Target, an HI0074-family nucleotidyltransferase substrate binding protein from Clostridia: MRERIVEKFEDFKSALKRLEEGISIEPDKDIIMDGAIQRFEFVFELSWKLMREYLKYTGLEINNPRGVIKYAYQNGVIEDGDKWLKMLSDRNMTSHLYNQKMAWEIYQNIKFEYVELFKKLLLKFEEIISFEL

Starting design, a 92-residue minibinder: DAEIRRRIRELKAEYRAVKKIAVKARAALSGMQDVLEDNDNGTQEHHNQFTHWSNAQLKPAIRETQAYIRALEHIMKGLKAAVRALERELAQ

Structure prediction before any mutation:
Amino acid sequence: MRERIVEKFEDFKSALKRLEEGISIEPDKDIIMDGAIQRFEFVFELSWKLMREYLKYTGLEINNPRGVIKYAYQNGVIEDGDKWLKMLSDRNMTSHLYNQKMAWEIYQNIKFEYVELFKKLLLKFEEIISFEL
Amino acid sequence: DAEIRRRIRELKAEYRAVKKIAVKARAALSGMQDVLEDNDNGTQEHHNQFTHWSNAQLKPAIRETQAYIRALEHIMKGLKAAVRALERELAQ
Repeated sequence: MRERIVEKFEDFKSALKRLEEGISIEPDKDIIMDGAIQRFEFVFELSWKLMREYLKYTGLEINNPRGVIKYAYQNGVIEDGDKWLKMLSDRNMTSHLYNQKMAWEIYQNIKFEYVELFKKLLLKFEEIISFEL
Repeated sequence: DAEIRRRIRELKAEYRAVKKIAVKARAALSGMQDVLEDNDNGTQEHHNQFTHWSNAQLKPAIRETQAYIRALEHIMKGLKAAVRALERELAQ
């Protein structure tokens, strides 16, 4: 159980680093923006699955992103529950981006809001792994 | 130093055990609050062990569960502080 959480944490950490690199590039072409959005989708997937493994370790089995976000917030794993739900909504929209304005708006949210949520989660899991596991 | 390390392991094990109790208590509180909201709205969007409870049953149970969670959090805070103090002792 500890090993699975640590493994998922390292995958999340690596994916977040790649997302951060992607958003450090000015998006003067659509492919740069699309690449960052794709990396965001992957980081989001890893983030809720990491939280799911931790909640399972503490005795809760939740098998969907919304439920995991709810219980992660209630247990202090994340502090910004409303922002995480906004992020889930945007993540669900990424498979249906049919115009550049929608893609740009999501990209702005990733760059200026969601990366900070992921960075807070990274710090929280460093604490969890060090103390609780 | 071996005795201090053993005590740290014991305190962390207690912390983990209390954490599991607190997680279950928070899940129960969440279920009670969901049903209270449904009752207030005249809806039934949530289905859990409290689904048919009245607000007269829910409100005191919520208050009692909140108090229980606060006590568990206080215990965990004390256990964490004790571990940190022993870790500082080892670092000297």

The starting design set two helices against a mostly helical site. Helix 1 ran from target F131 and E132, past Y54, T58 and L60, to K70, Q74 and N75, while helix 2 met target E127 and F131. All structures and outcomes below are model predictions, untested by experiment. Replacements were made in the binder, always on the incumbent, the best design up to that point.

## Mutant 1: R26I

R26I, in helix 1, ranked higher than the starting design and became the incumbent. Arginine had hydrogen-bonded to target N75, whereas isoleucine lay against both Q74 and N75. A compact nonpolar side chain may suit this surface better than a long, charged one. The gain came despite binder K19 losing its salt bridge to target E132.

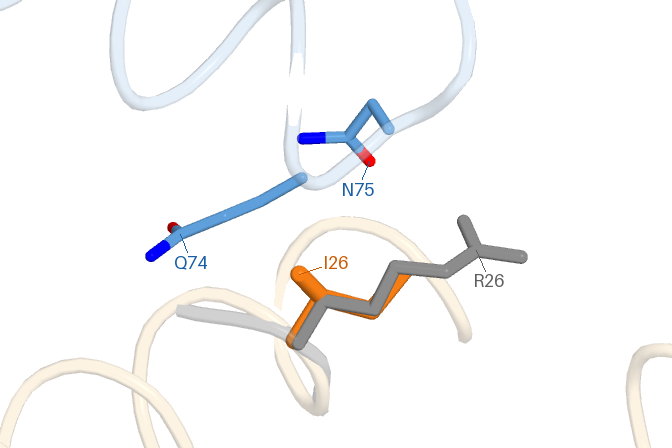
R26I beside target Q74 and N75, with the old side chain gray, the new one orange and target residues blue. These views use one predicted model apiece and draw its polar contacts as dashes; the text counts only contacts that most of the models share.

## Mutant 2: R84H

R84H, in helix 2, was predicted to be harmless but no improvement, and was not kept. Histidine rested against target F131 as arginine had, suggesting that this contact did not require arginine. Binder K20 lost touch with target T58 at no evident cost.

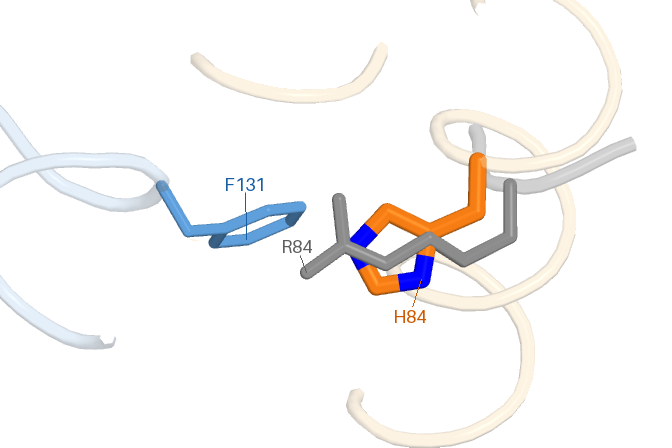
R84H beside target F131.

## Mutant 3: K80N

K80N, in helix 2, underperformed in silico. Lysine had both leaned on target F131 and formed a salt bridge with E127; the shorter, neutral asparagine kept only the F131 contact. Losing the charge pair was the likely cost, which a new contact between binder S30 and target Y71 did not offset.

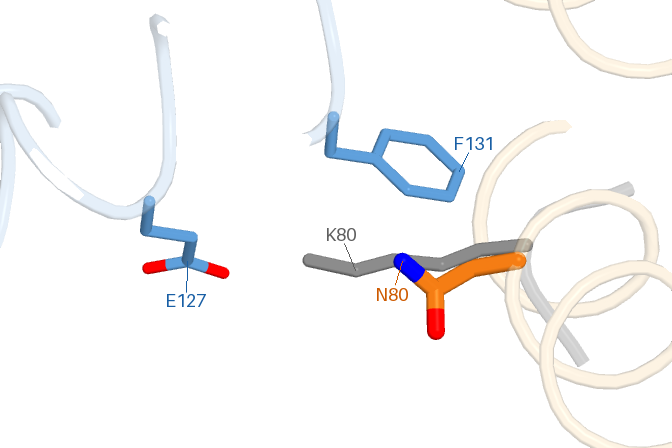
K80N with target E127 and F131.

## Mutant 4: K80L

With K80L, the design was far less likely to bind, by the model, and could not be placed reliably on the target. Leucine could in principle cover target F131 but cannot pair with E127. Both replacements at position 80 thus pointed to a need for lysine's positive charge, and it stayed.

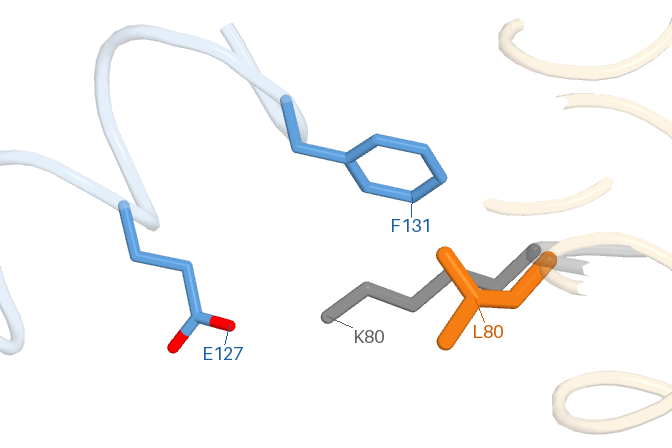
K80L with target E127 and F131.

## Mutant 5: K12N and A27G

K12N and A27G, both in helix 1, together ranked far lower and gave no dependable complex. K12 had lain against target F131, and A27 had grazed target L60 and Y71. Asparagine has less reach than lysine, and glycine tends to destabilize helices, so either could have been responsible.

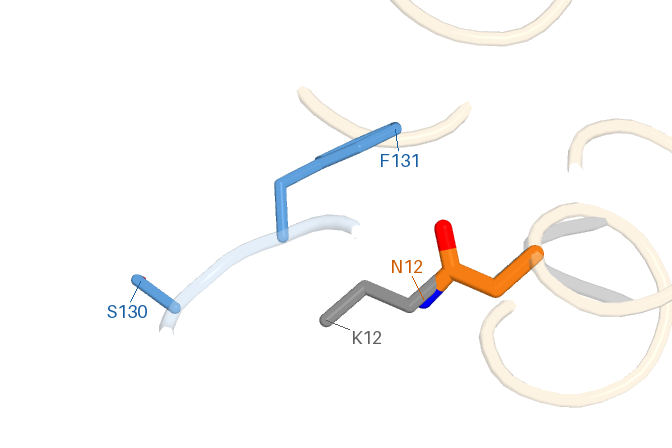
K12N near target S130 and F131, with the mutant laid onto the earlier design's pose.

## Mutant 6: K19D and V23D

The helix 1 pair K19D and V23D was predicted to be very harmful, leaving the binding mode unresolved. V23 had sat against target T58 and L60, while K19 had lightly brushed Y54, T58, N75 and E132. Aspartate at 23 would bury a charge against nonpolar groups, and at 19 it might repel target E132; these effects were not separated.

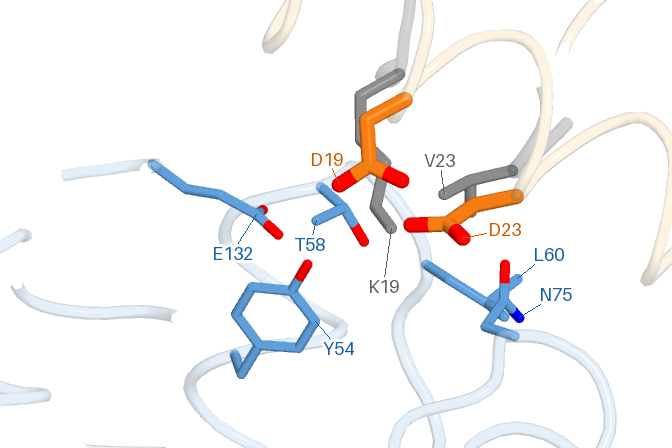
V23D and K19D with target Y54, T58, L60, N75 and E132, the mutant laid onto the earlier design's pose.

## Mutant 7: K12A and K20R

Combining K12A and K20R in helix 1 underperformed by a wide margin in silico. Alanine gave up the contact that K12 had made with target F131. R20 kept lysine's contact with target T58 and added a hydrogen bond to the Y57 backbone. Uncovering F131 seemed the likelier cause, although neither replacement was tested alone.

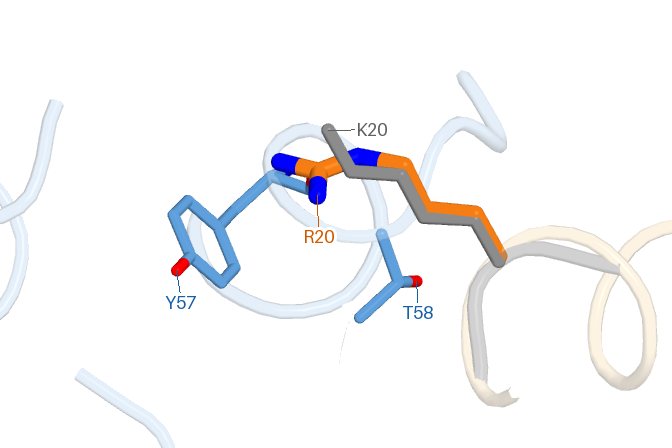
K20R with target Y57 and T58.

## Mutant 8: V83L and R84D

V83L with R84D, in helix 2, ranked far lower, and the model found no convincing arrangement of the chains. Both original residues had touched target F131. The larger leucine may have crowded that ring, or aspartate may have been repelled by the acidic target E127.

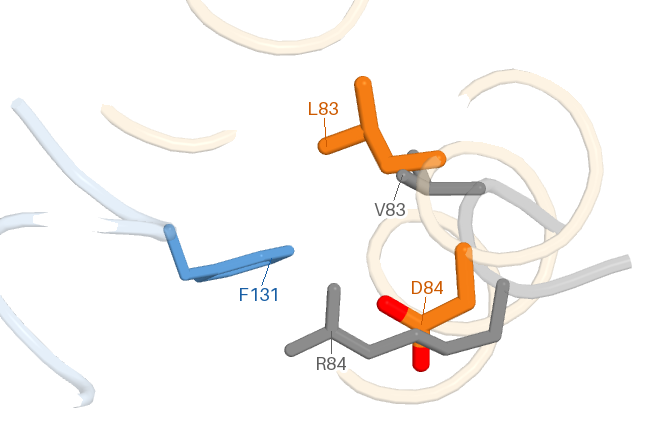
V83L and R84D beside target F131.

## Mutant 9: K12R

K12R ranked about level with the incumbent and was not adopted. Arginine preserved the contact with target F131 and added hydrogen bonds to the backbone of S130 and F131, while binder S30 gained a contact with target Y71. These additions brought no clear benefit, suggesting that either long, basic side chain could cover the ring.

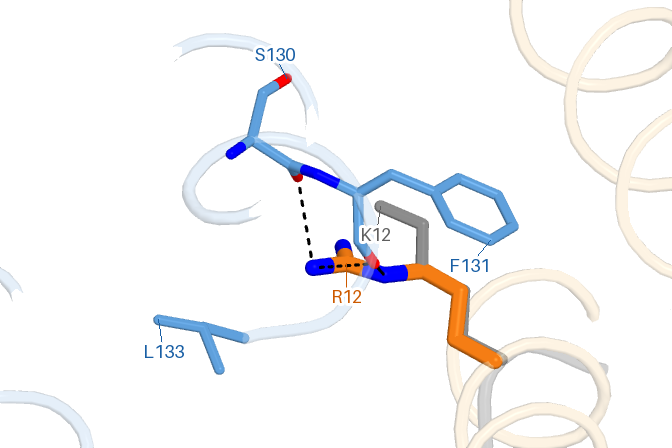
K12R with target S130, F131 and L133.

## Mutant 10: Y15W and K77A

Y15W in helix 1 and K77A in helix 2 together outperformed the incumbent in silico and were carried forward. Tryptophan lay against target F131 and E132, as tyrosine had, and its larger ring may have covered them more fully. Position 77 made no lasting target contact before or after. Binder R84 also traded its contact with target F131 for a salt bridge to E127, so the gain could not be assigned to tryptophan alone.

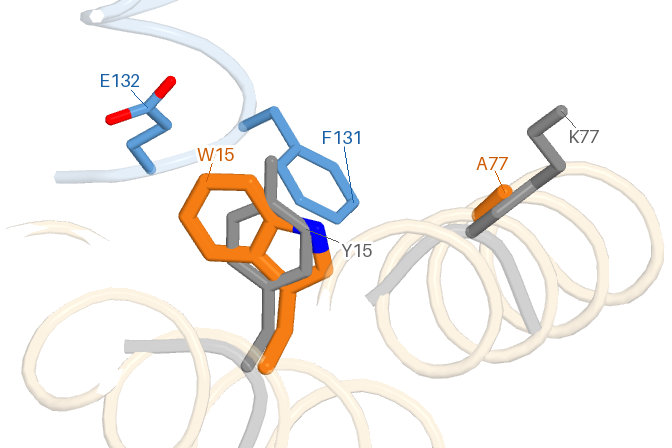
Y15W and K77A, with target F131 and E132.

## Mutant 11: E37S

E37S, in helix 1, left the ranking essentially unchanged and was not retained. Neither glutamate nor serine engaged the target consistently, which fitted a position outside the interface.

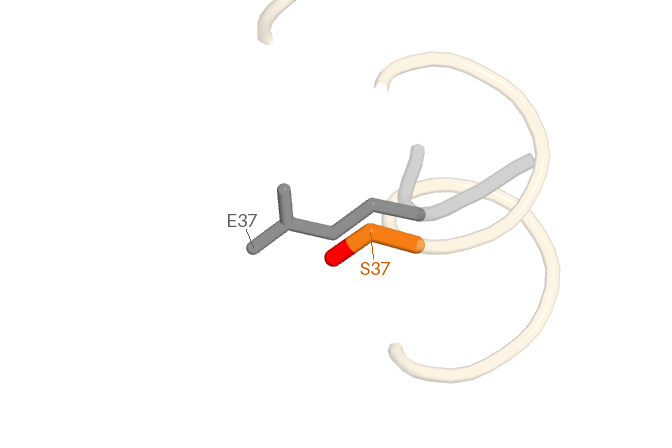
E37S, with no target residue close enough to be drawn.

## Mutant 12: K19E and R84Q

K19E in helix 1 and R84Q in helix 2 made the design far less likely to bind, by the model, and no trustworthy complex emerged. K19 had only skimmed target Y54, N75 and E132, but glutamate there would put like charges close together. Glutamine at 84 could not keep the salt bridge to target E127. Both mutants with an acid at 19 fared badly, consistent with repulsion, though each carried a second replacement.

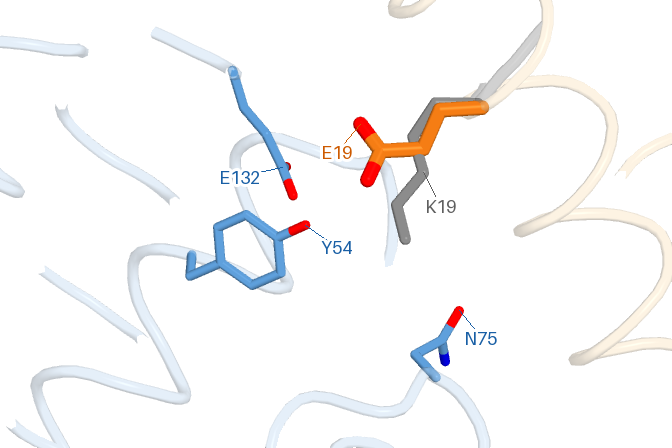
K19E with target Y54, N75 and E132, the mutant laid onto the earlier design's pose.

## Mutant 13: R16M and R84F

R16M in helix 1 with R84F in helix 2 was predicted to be helpful, and the mutant became the incumbent. R16 had hydrogen-bonded to the backbone of target E132; methionine instead nestled against Y57 and E132. F84 gave up the salt bridge to target E127 and only grazed F131, so that bridge appeared dispensable. Methionine's flexible, nonpolar chain against the tyrosine ring was a plausible but unproven source of the gain.

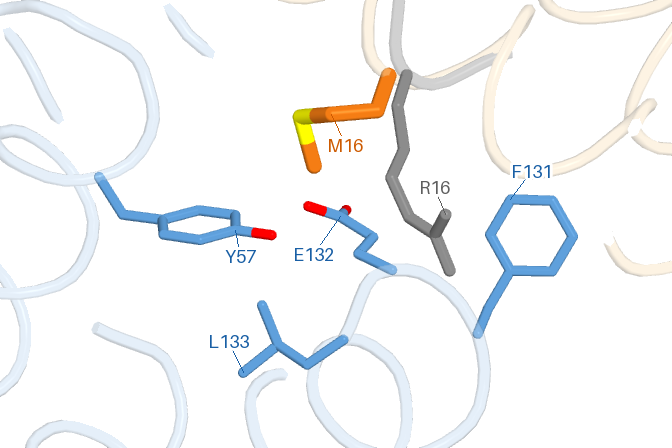
R16M with target Y57, F131, E132 and L133.

## Mutant 14: M16R and Q49E

M16R, together with Q49E in a loop, ranked lower. The restored arginine made only glancing contact with target Y57 and E132, where methionine had fitted closely. Position 49 stayed clear of the target in both forms, so the loss of methionine was the more likely explanation.

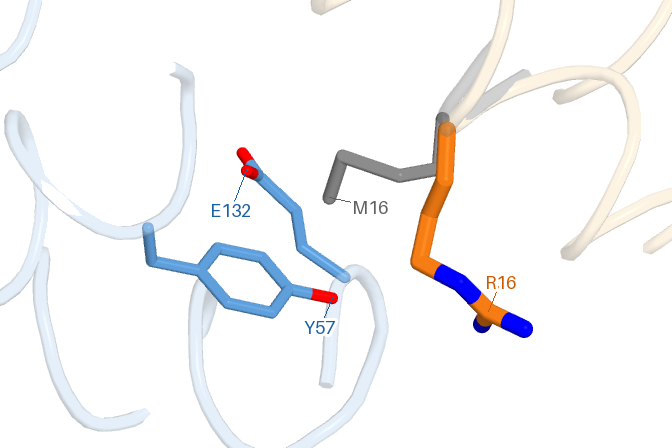
M16R with target Y57 and E132.

## Mutant 15: A22L and E73K

A22L in helix 1 and E73K in helix 2 were jointly predicted to be neutral, and the incumbent stood. Neither position held a sustained contact with the target, before or after. Binder K19 came to rest against target T58 without apparent benefit.

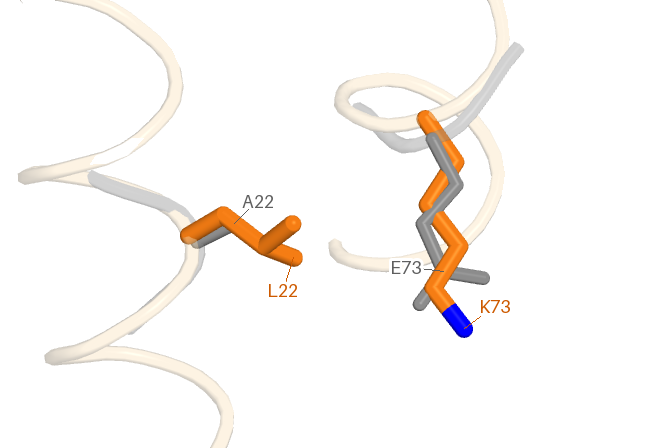
A22L and E73K, with no target residue near enough to be shown.

## Mutant 16: M16R and Y68E

Pairing M16R with Y68E, in helix 2, underperformed heavily in silico. Arginine hydrogen-bonded to the backbone of target E132 but lost methionine's contact with Y57, and binder K20 came away from target T58. Position 68 was off the interface in both designs. The drop exceeded that of mutant 14, hinting that Y68E added an indirect cost.

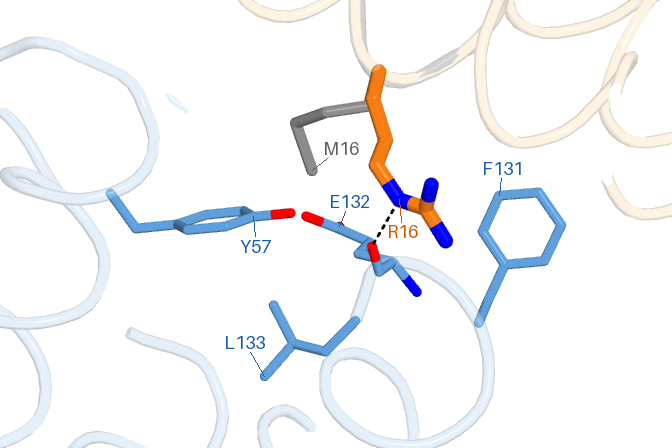
M16R with target Y57, F131, E132 and L133.

## Mutant 17: V35I and Y68E

V35I in helix 1 with Y68E was predicted to be harmful and was discarded. Neither position had a persistent target contact in either design, so the contacts did not explain the result. Both mutants carrying Y68E ranked lower, possibly because the tyrosine supported the binder's own fold.

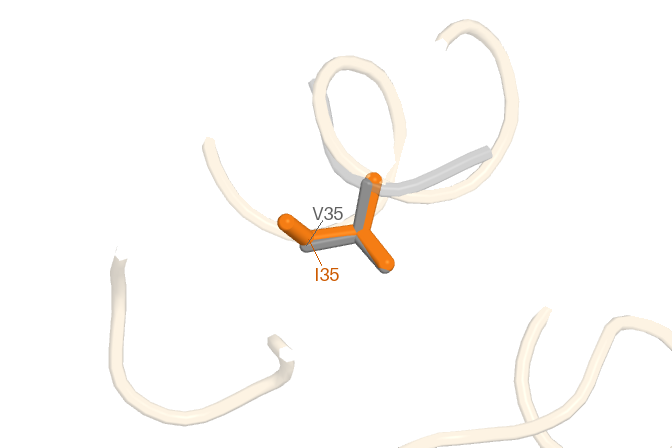
V35I, with no target residue close enough to be drawn.

## Final design

Mutant 13 was the best overall, carrying Y15W, R16M, R26I, K77A and R84F. It ranked far higher than the starting design, and its interface was predicted with confidence.

Final sequence: DAEIRRRIRELKAEWMAVKKIAVKAIAALSGMQDVLEDNDNGTQEHHNQFTHWSNAQLKPAIRETQAYIRALEHIMAGLKAAVFALERELAQ

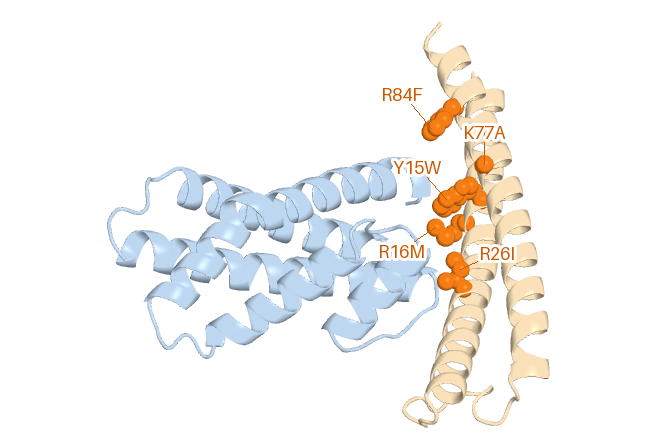
The whole final complex, with the target pale blue, the binder pale orange and side chains that differ from the start as orange spheres.

## What the target wants from a binder

The predictions favored surrounding target F131 with a long lysine or arginine at binder position 12, a large aromatic residue at 15, valine at 83 and lysine at 80, which also paired with target E127. Along helix 1, they favored nonpolar side chains: methionine at 16 against target Y57 and E132, valine at 23 against T58 and L60, and isoleucine at 26 against Q74 and N75. Binder K20 rested on target T58. Binder S30 hydrogen-bonded to target K70 and Q74, and binder D34 formed a salt bridge with K70, though neither was varied.

The predictions argued most directly against removing the positive charge at 80. On weaker evidence from paired replacements, they also disfavored short side chains at 12, acids at 19, 23 or 68, a return to arginine at 16, and the combinations involving glycine at 27 or leucine at 83 with aspartate at 84. Extra hydrogen bonds to the target backbone did not by themselves predict stronger binding; close side-chain packing and a retained K80 salt bridge appeared to be better guides.